Target, a CENP-V/GFA domain-containing protein from Alphaproteobacteria: MTTVGNCLCGSIEVTCDSEPSEIIACHCTSCQAATGGVATYNIVMPETSCRVSKGTPKKFVENADSGESLERFFCGDCGSPIYSATPTFAGHLIIKAGLFLGLKNLKIVTNIFTKSAPEWAPRQKGIPESEGMPG

Starting binder, a 121-residue nanobody: QVQLVESGGGLVQAGGSLRLSCAASGFTDSSAQVWWYRQAPGKEREWVAAIITSIDLTWYADSVKGRFTISRDNAKNTVYLQMNSLKPEDTAVYYCNVYVPEDSDEENNYWGQGTQVTVSA

The predicted pose of the binder on its target:
Amino acid sequence: MTTVGNCLCGSIEVTCDSEPSEIIACHCTSCQAATGGVATYNIVMPETSCRVSKGTPKKFVENADSGESLERFFCGDCGSPIYSATPTFAGHLIIKAGLFLGLKNLKIVTNIFTKSAPEWAPRQKGIPESEGMPG
Amino acid sequence: QVQLVESGGGLVQAGGSLRLSCAASGFTDSSAQVWWYRQAPGKEREWVAAIITSIDLTWYADSVKGRFTISRDNAKNTVYLQMNSLKPEDTAVYYCNVYVPEDSDEENNYWGQGTQVTVSA
């Protein structure tokens, strides 16, 4: 089963060979700055099962709070975040869930870096949380 | 129905090691997020370590990085927390938690009863 996600303008397409279902929400300050929002919402998939199938994202490299480098890929035309990669998640792509507008069954299952989460943004009750994380 | 049993706690001298077990029944690979928490007397429960078993992704609280290792034995449906170089501040009741994403968020968390770890100076 293949699943396709697109950036806002359609220049970038991501294709996954299986249907993603689970979101990890990262509340670190870098994720807040990178989106202009409260968090990034991430689908972590093996790189052997997901790829950029259309277009070429631009890359921004930063050091994560964990001390490891983080590569953020985004659409150079519309600014949409596409995916991230980091040695902590070696072998996996950290794909932004908003690219997959047709998927209705995505659920947030983990909140990470909650020590940095903005107090003005509530989170779903009962979801497991970690104050930090590897990346 | 998901049921969790922690074991492996006990009394140990500082610098010592313990391995905690969280044996689970009543769930499949789809409930594959296992979390370890601990609670010391008079303190709030705090997260320690987590594993997403389907992709072997693990992560740890800063206070335990390099000393604790989480792992899983799929054949026994058991998650382990190997605790090395133990310190008195690691003294707590340790709980495992399984989160099963369902339509009702309030019924998605399953907890074991906890196992006491005491680290003497």
């Amino acid at each position: 089963m293949t699943t396709v996600g697109n950036c806002l303008c359609g220049s970038i397409e991501v294709t996954c060979d299986s249907e993603p279902s689970e979101i990890i929400a990262c509340h670190c300050t870098s994720c807040q700055a990178a989106t202009g929002g409260v968090a990034t919402y991430n689908i972590v998939m093996p790189e052997t099962s997901c790829r950029v199938s259309k277009g070429t994202p631009k890359k921004f490299v930063e050091n994560a709070d964990s001390g490891e480098s983080l590569e953020r890929f985004f659409c150079g035309d519309c600014g949409s975040p596409i995916y991230s990669a980091t040695p902590t998640f070696a072998g996996h792509l950290i794909i932004k869930a908003g690219l997959f507008l047709g998927l209705k069954n995505l659920k947030i299952v983990t909140n990470i870096f909650t020590k940095s989460a903005p107090e003005w943004a509530p989170r779903q009750k009962g979801i497991p949380e970690s104050e930090g994380m590897p990346g | 129905q998901v049921q969790l049993v922690e074991s492996g706690g006990g009394l140990v001298q500082a610098g010592g090691s313990l391995r905690l077990s969280c044996a689970a029944s009543g769930f499949t690979d789809s409930s594959a997020q296992v979390w370890w928490y601990r609670q010391a007397p008079g303190k709030e429960r705090e997260w320690v370590a987590a594993i997403i078993t389907s992709i072997d992704l693990t992560w740890y609280a800063d206070s335990v990085k390099g000393r604790f290792t989480i792992s899983r034995d799929n054949a026994k449906n058991t998650v382990y927390l190997q605790m090395n170089s133990l310190k008195p501040e690691d003294t707590a009741v340790y709980y495992c938690n399984v989160y099963v994403p369902e339509d009702s968020d309030e019924e998605n968390n399953y907890w074991g009863q906890g196992t006491q770890v005491t680290v003497s100076a």

The site on the target combines strand residues, including E22, I24, V44, H92, T110 and I112, with loops carrying F89, K107 to V109, and Q124 to G132. Numbering runs sequentially along each chain and follows no antibody scheme. All structures here are models, and every effect on binding is a prediction drawn from them, with nothing measured. Each variant is compared with its parent, the best design up to that point. The first parent, the starting nanobody, has no reliably modelled position on the target.

## Variant 1: CDR1 and CDR2

Q33T+I55V+L57V ranks higher than the start and becomes the parent. The nanobody now takes a defined position. In CDR2, V57 rests against target V44, F89 and H92, and the backbone of V55 hydrogen-bonds to that histidine. T33 in CDR1 only grazes target V109. All three side chains are smaller, which may let the loops approach more closely, but their contributions cannot be separated.

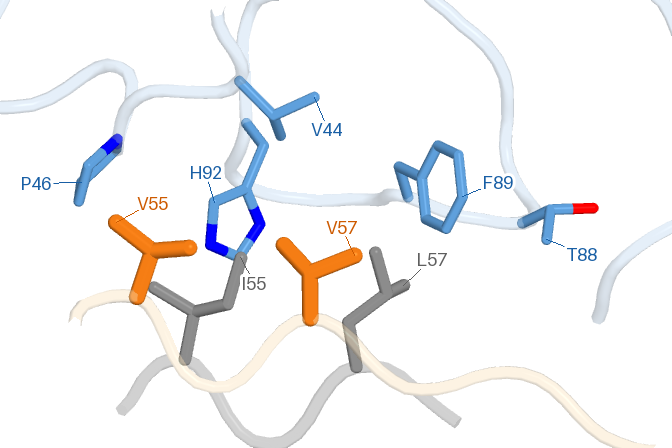
L57V and I55V near target V44, F89 and H92, with old side chains in gray, new ones in orange and target residues in blue. Here and below, any dashes link polar atoms that lie close in one sampled model; the text goes by what most predictions agree on, which may be fewer bonds.

## Variant 2: CDR1 and CDR2

A32S+I52N+S54A is strongly disfavored by the calculation, and no dependable binding mode remains. In the parent, A32 lies at the edge of target E22, I52 meets target I24, and S54 hydrogen-bonds to E22. Asparagine puts a polar amide at a hydrophobic contact, and alanine removes the hydroxyl that serves the glutamate. Either could explain the loss.

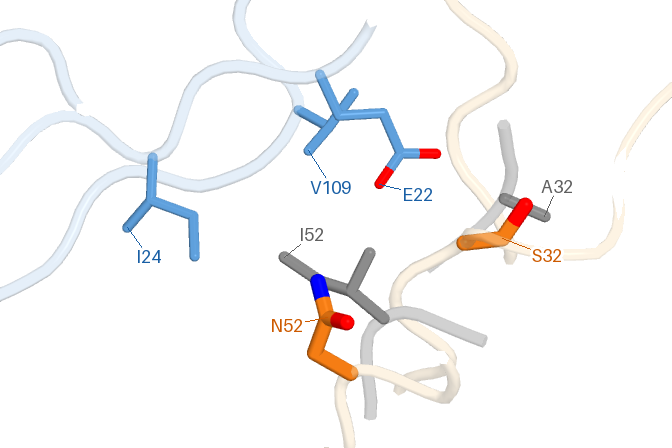
I52N and A32S beside target E22, I24 and V109.

## Variant 3: position 55

V55S ranks far lower, and the model can no longer place the binder with confidence. The parent's hydrogen bond from V55 to target H92 uses the backbone, which serine also has. The side chain therefore seems to matter indirectly, perhaps because a compact, branched, nonpolar group holds CDR2 in shape.

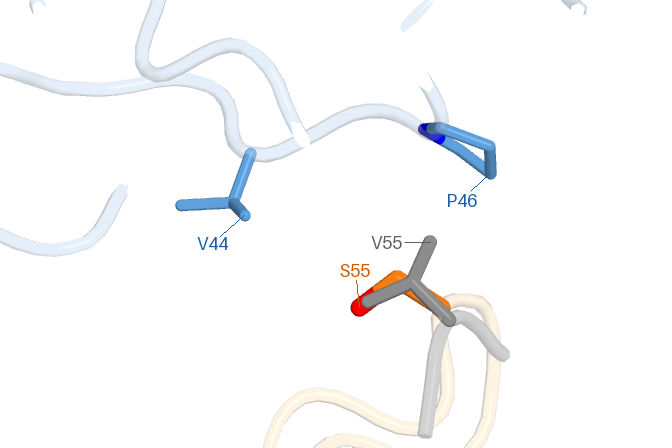
V55S near target V44 and P46.

## Variant 4: CDR2 and CDR3

With S54Q+V57A+Y99N the design falls far below the parent, and its placement becomes uncertain. Glutamine lengthens the binder's hydrogen-bonding partner for target E22. Alanine offers less surface than V57 to target V44, F89 and H92. Asparagine replaces the CDR3 ring that lay against target V109, I127 and P128. With three anchors disturbed together, none can be singled out.

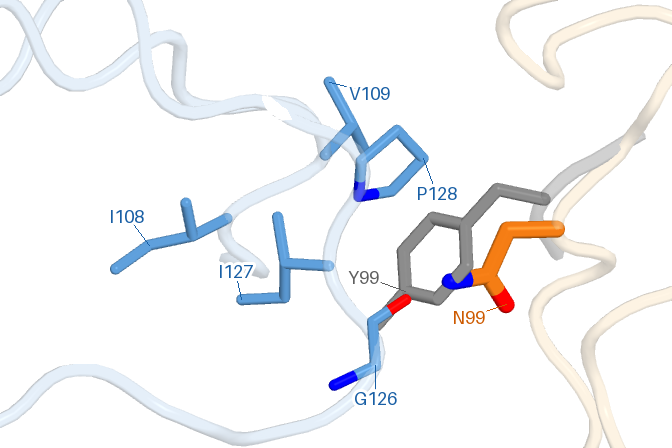
Y99N, laid onto the parent's pose, near target V109, I127 and P128.

## Variant 5: CDR2 and CDR3

The calculation favors I52L+Y99F+E102D, which is carried forward. F99 keeps the tyrosine's contacts with target V109, I127 and P128, and shedding the hydroxyl plausibly suits these nonpolar neighbors. L52 trades the firm contact of I52 with target I24 for light ones with E22, I24, V44 and V109. D102, like the glutamate before it, only brushes target K107.

Binder A32 gains a contact with target V109, but binder S31, V55 and V57 lose their respective links to target E22, H92 and V44. The contacts alone do not account for the gain.

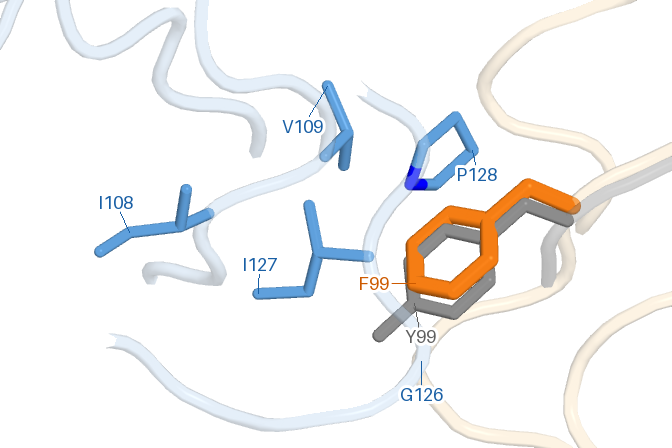
Y99F beside target V109, I127 and P128.

## Variant 6: CDR1 and CDR3

S31K+P101I+E107Q ranks higher and takes over as parent. Where S31 hardly reached target E22, the longer K31 lies along it and hydrogen-bonds to target S21. I101 keeps the proline's contact with target K107 but not with target V109. Binder Q107, unlike the glutamate, engages the target, meeting G126 and hydrogen-bonding to the backbone of K125. An amide can donate to a backbone carbonyl, as a carboxylate cannot, which may contribute.

CDR2 also recovers its contacts with target I24, V44 and H92. Binder A32 leaves target V109, and binder N109 loses a hydrogen bond to the backbone of target G126.

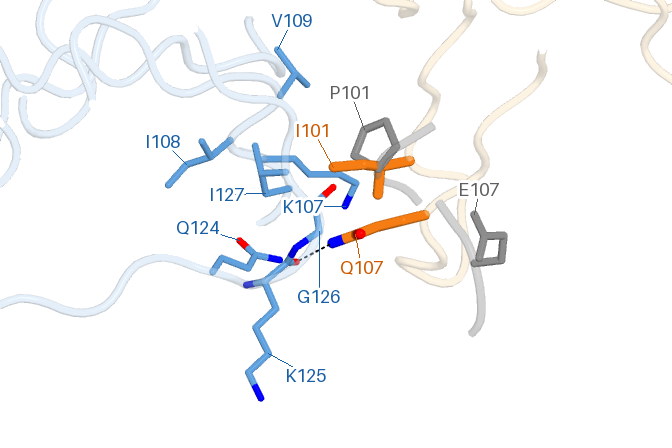
P101I and E107Q near target K107, V109, K125 and G126.

## Variant 7: CDR2 and CDR3

L52S+V55Y+D105W ranks far lower, with no trustworthy placement. Serine gives up the leucine's packing against target E22 and I24, and tryptophan cannot form the salt bridge from D105 to target K107. Tyrosine brings a large ring to where V55 sat against target P46, and may crowd CDR2.

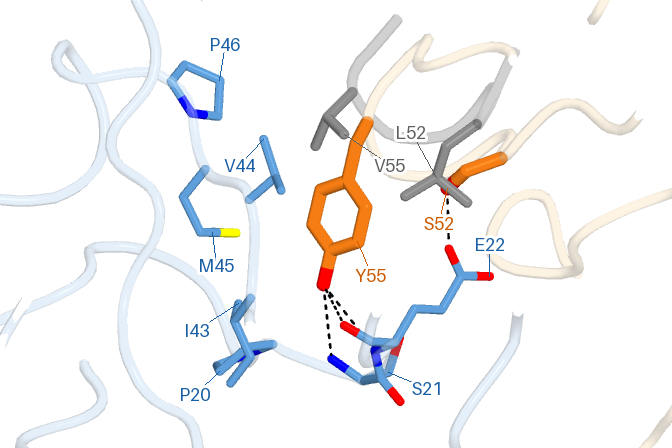
V55Y and L52S near target E22, V44 and P46.

## Variant 8: position 105

D105G ranks about level with the parent, which is retained. The salt bridge to target K107 disappears, and glycine makes no lasting contact in its place. Exposed ion pairs often contribute little because water solvates the separated charges well, and that may be the case here.

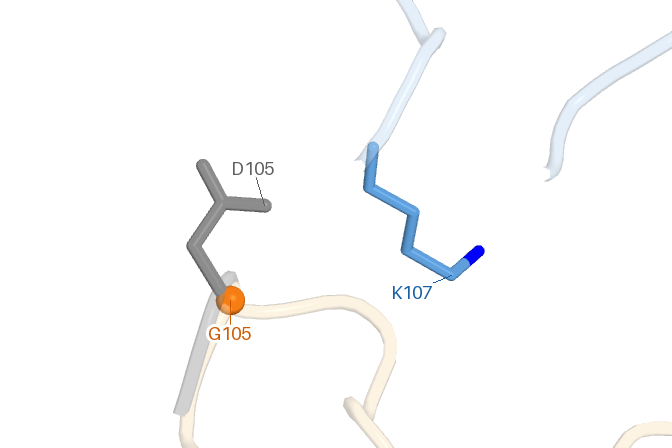
D105G beside target K107.

## Variant 9: all three CDRs

The calculation strongly disfavors W35Y+L52E+F99Y and finds no convincing arrangement of the complex. In the parent, W35 meets target P128, and F99 meets target V109, I127 and P128. Both replacements add a hydroxyl near this nonpolar surface. Glutamate at binder position 52 brings a negative charge to where leucine contacted target E22 and I24. Repulsion is a plausible cause, since Y99 was compatible with a defined complex in an earlier parent.

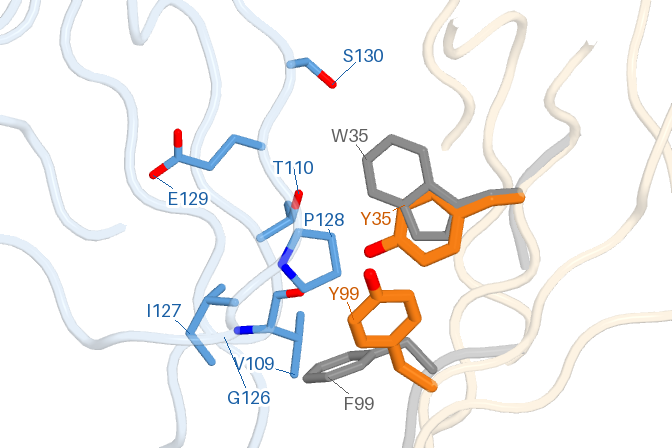
F99Y and W35Y, laid onto the parent's pose, near target V109, I127 and P128.

## Variant 10: position 35

W35M is favored and becomes the parent. Methionine keeps the tryptophan's contact with target P128 and adds E129. Nearby, binder T33 now meets P128 and hydrogen-bonds to the backbone of target V109, while binder W59 reaches target F89. Replacing the rigid indole with a slimmer chain appears to let these neighbors settle in. The gain comes despite binder L52, V55 and Q107 loosening from target E22, P46 and G126, respectively.

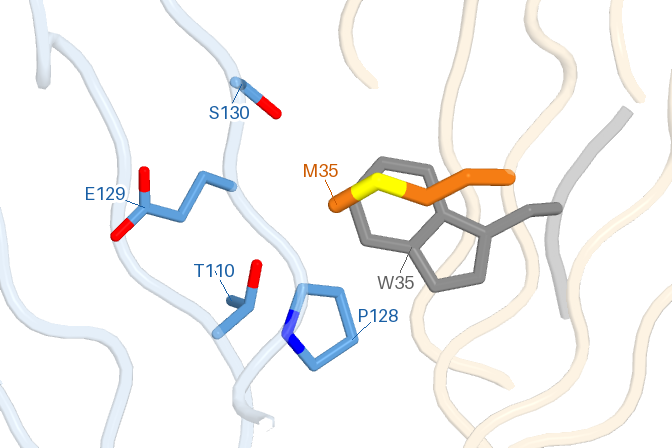
W35M near target T110, P128, E129 and S130.

## Variant 11: CDR1 and CDR3

D29I+M35T+V100R leaves the ranking essentially unchanged, and the parent stays. Binder positions 29 and 100 make no persistent target contact before or after. T35 only skims target P128, where methionine lay against both P128 and E129, and binder D62 picks up target M133. Avoiding bulk at position 35 may matter more than the methionine's own contacts, although compensation cannot be excluded.

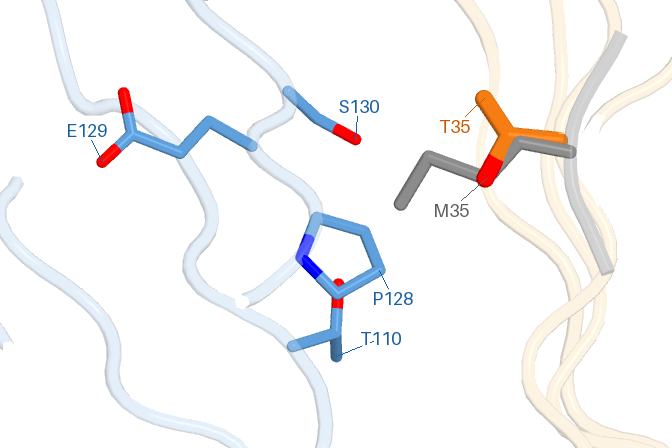
M35T near target P128 and E129.

## Variant 12: CDR1 and CDR3

M35W+F99Y+Q107E, which restores three starting residues, ranks far lower. W35 reaches more of the target than methionine does, adding T110 and S130, but binder T33 loses its hydrogen bond to target V109 and its contact with P128. This mirrors variant 10 and suggests that the indole holds T33 away. Y99 keeps the partners of F99, and binder E107 retains only light contact with target Q124 and K125. Either may share in the loss.

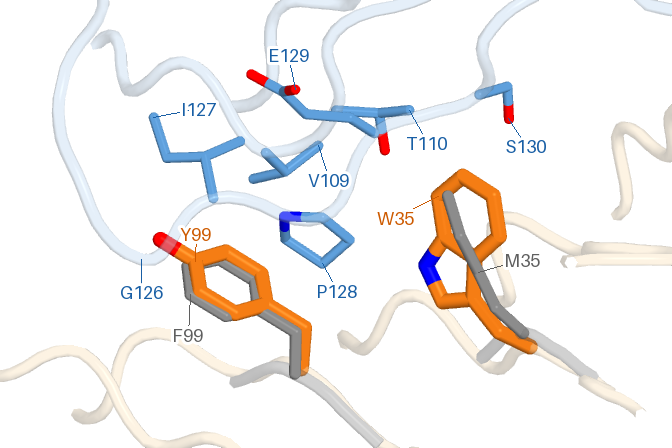
F99Y and M35W near target V109, T110, P128 and S130.

## Variant 13: CDR2

L52R+V55I+V57K is heavily disfavored, leaving the binder without a settled position. Long, charged side chains replace L52, which met target I24, and V57, which met target V44, F89 and H92. Burying charge on this largely hydrophobic surface is likely to be costly. Isoleucine also enlarges binder position 55, whose backbone bonded to H92.

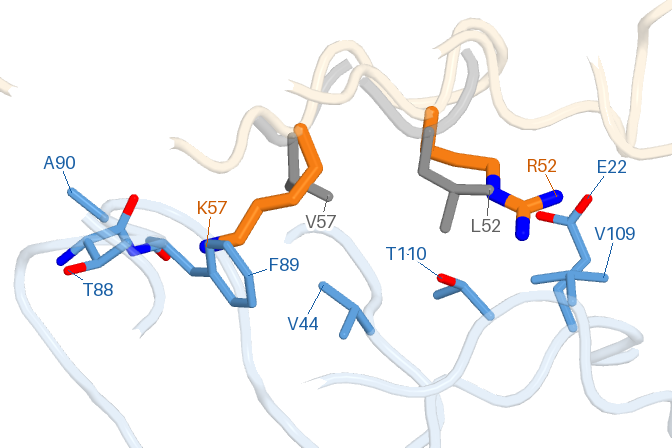
L52R and V57K, laid onto the parent's pose, near target E22, V44 and F89.

## Variant 14: position 29

D29I alone is neither favored nor disfavored, and it is not kept. Neither side chain holds on to the target, which probably explains why so large a chemical change matters so little. Binder L52 gains a contact with target V109 to no evident benefit.

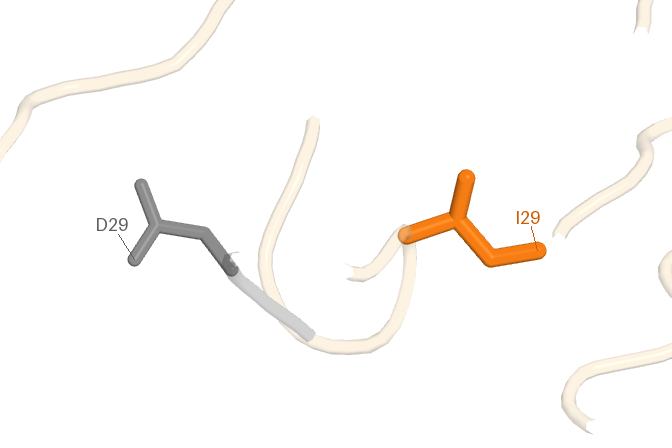
D29I, with the old binder laid onto the new pose and no target residue close enough to draw.

## Variant 15: position 105

D105G, now in the M35 background, again ranks alongside the parent, which stays. The aspartate both lay against target K107 and paired with its charge, whereas glycine makes no steady contact. The repeated result suggests that this salt bridge is dispensable.

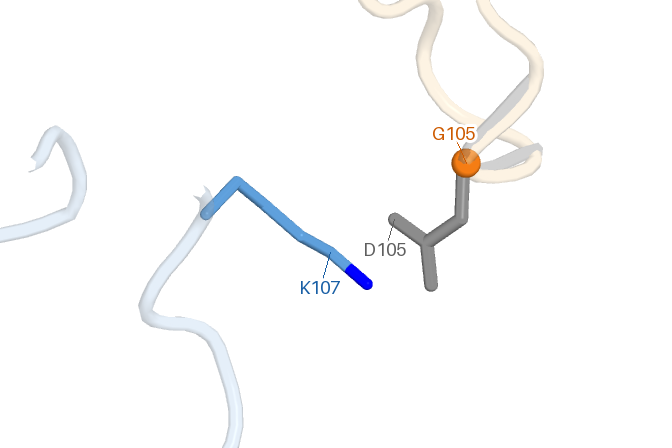
D105G next to target K107.

## Variant 16: CDR2 and CDR3

V55I+V57L+Q107E ranks lower. I55 contacts target V44 but lacks the valine's backbone hydrogen bond to target H92. L57 keeps target F89 and reaches P134, giving up V44 and H92. Binder E107 loses the glutamine's light contact with target Q124 to I127.

Binder W59 and F99 also leave target F89 and V109, respectively, while L52, I101 and D102 form new contacts around target V109 and K107. The larger CDR2 residues may shift the whole binder, though Q107E is not separated from them.

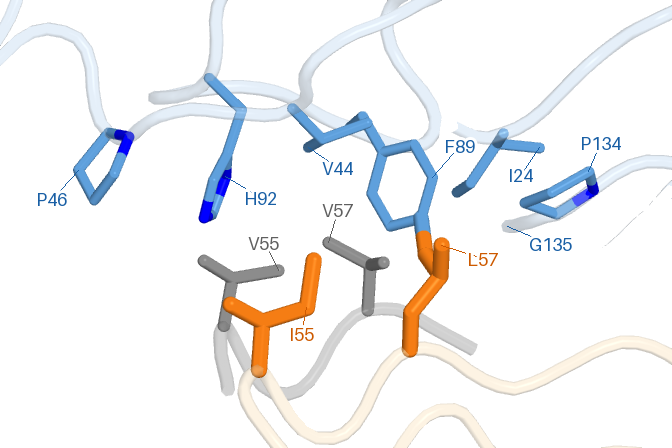
V57L and V55I near target V44, F89, H92 and P134.

## Variant 17: CDR2 and CDR3

For L52F+F99S+Q107L the ranking drops steeply, and no reliable complex emerges. Phenylalanine may be too bulky where L52 met target I24. Serine removes the ring that covered target V109, I127 and P128, and leucine removes the amide beside target Q124 to I127. The lost ring is a plausible cause, but it is not tested alone.

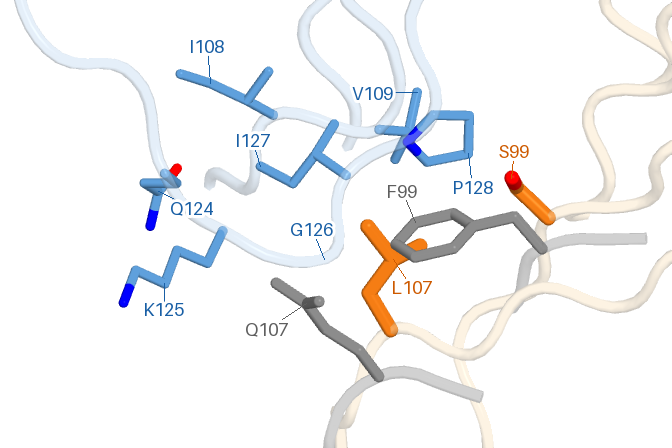
F99S and Q107L near target V109, K125, I127 and P128.

## What the predictions favor

The best design is variant 10, which ranks far above the start and has a moderately confident predicted interface. It carries S31K+Q33T+W35M+I52L+I55V+L57V+Y99F+P101I+E102D+E107Q.

Final sequence: QVQLVESGGGLVQAGGSLRLSCAASGFTDSKATVMWYRQAPGKEREWVAAILTSVDVTWYADSVKGRFTISRDNAKNTVYLQMNSLKPEDTAVYYCNVFVIDDSDEQNNYWGQGTQVTVSA

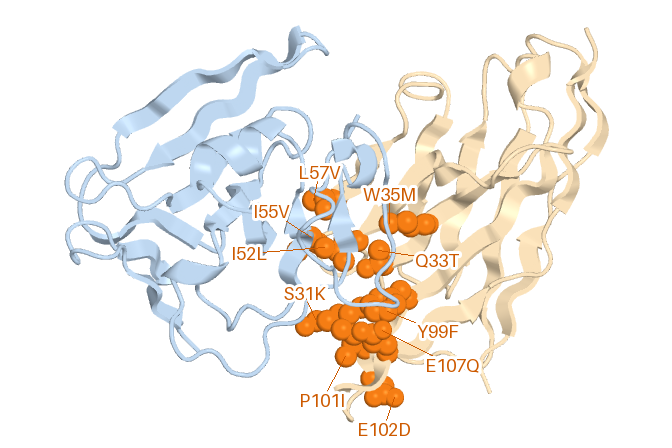
The final complex, with the target in pale blue, the binder in pale orange and side chains that differ from the start as orange spheres.

In CDR2, the predictions favor modest nonpolar side chains: L52 against target I24, V57 against target V44, F89 and H92, and V55 with its backbone bonded to H92. Binder S54 supplies a hydroxyl to target E22. The unmutated W59 spans target I24, F89, T110 and I112 and hydrogen-bonds to S130.

Around target V109, I127 and P128, they favor a nonpolar ring at binder position 99 and a slim residue at 35, which seems to leave T33 room to bond to the backbone of target V109. Binder Y37 and N109 bond to the backbones of target E129 and G126, while binder W47 and I101 rest against target S130 and K107. Glutamine at binder position 107 is preferred over glutamate, though only in combinations.

The clearest things to avoid are serine at binder position 55 and tryptophan at 35, each tested alone. Combined mutations also argue against charge or added bulk at 52 and 57, polar residues at 52, larger residues at 55, and small polar ones at 99. Binder position 29 and the salt bridge from D105 make little difference to predicted binding.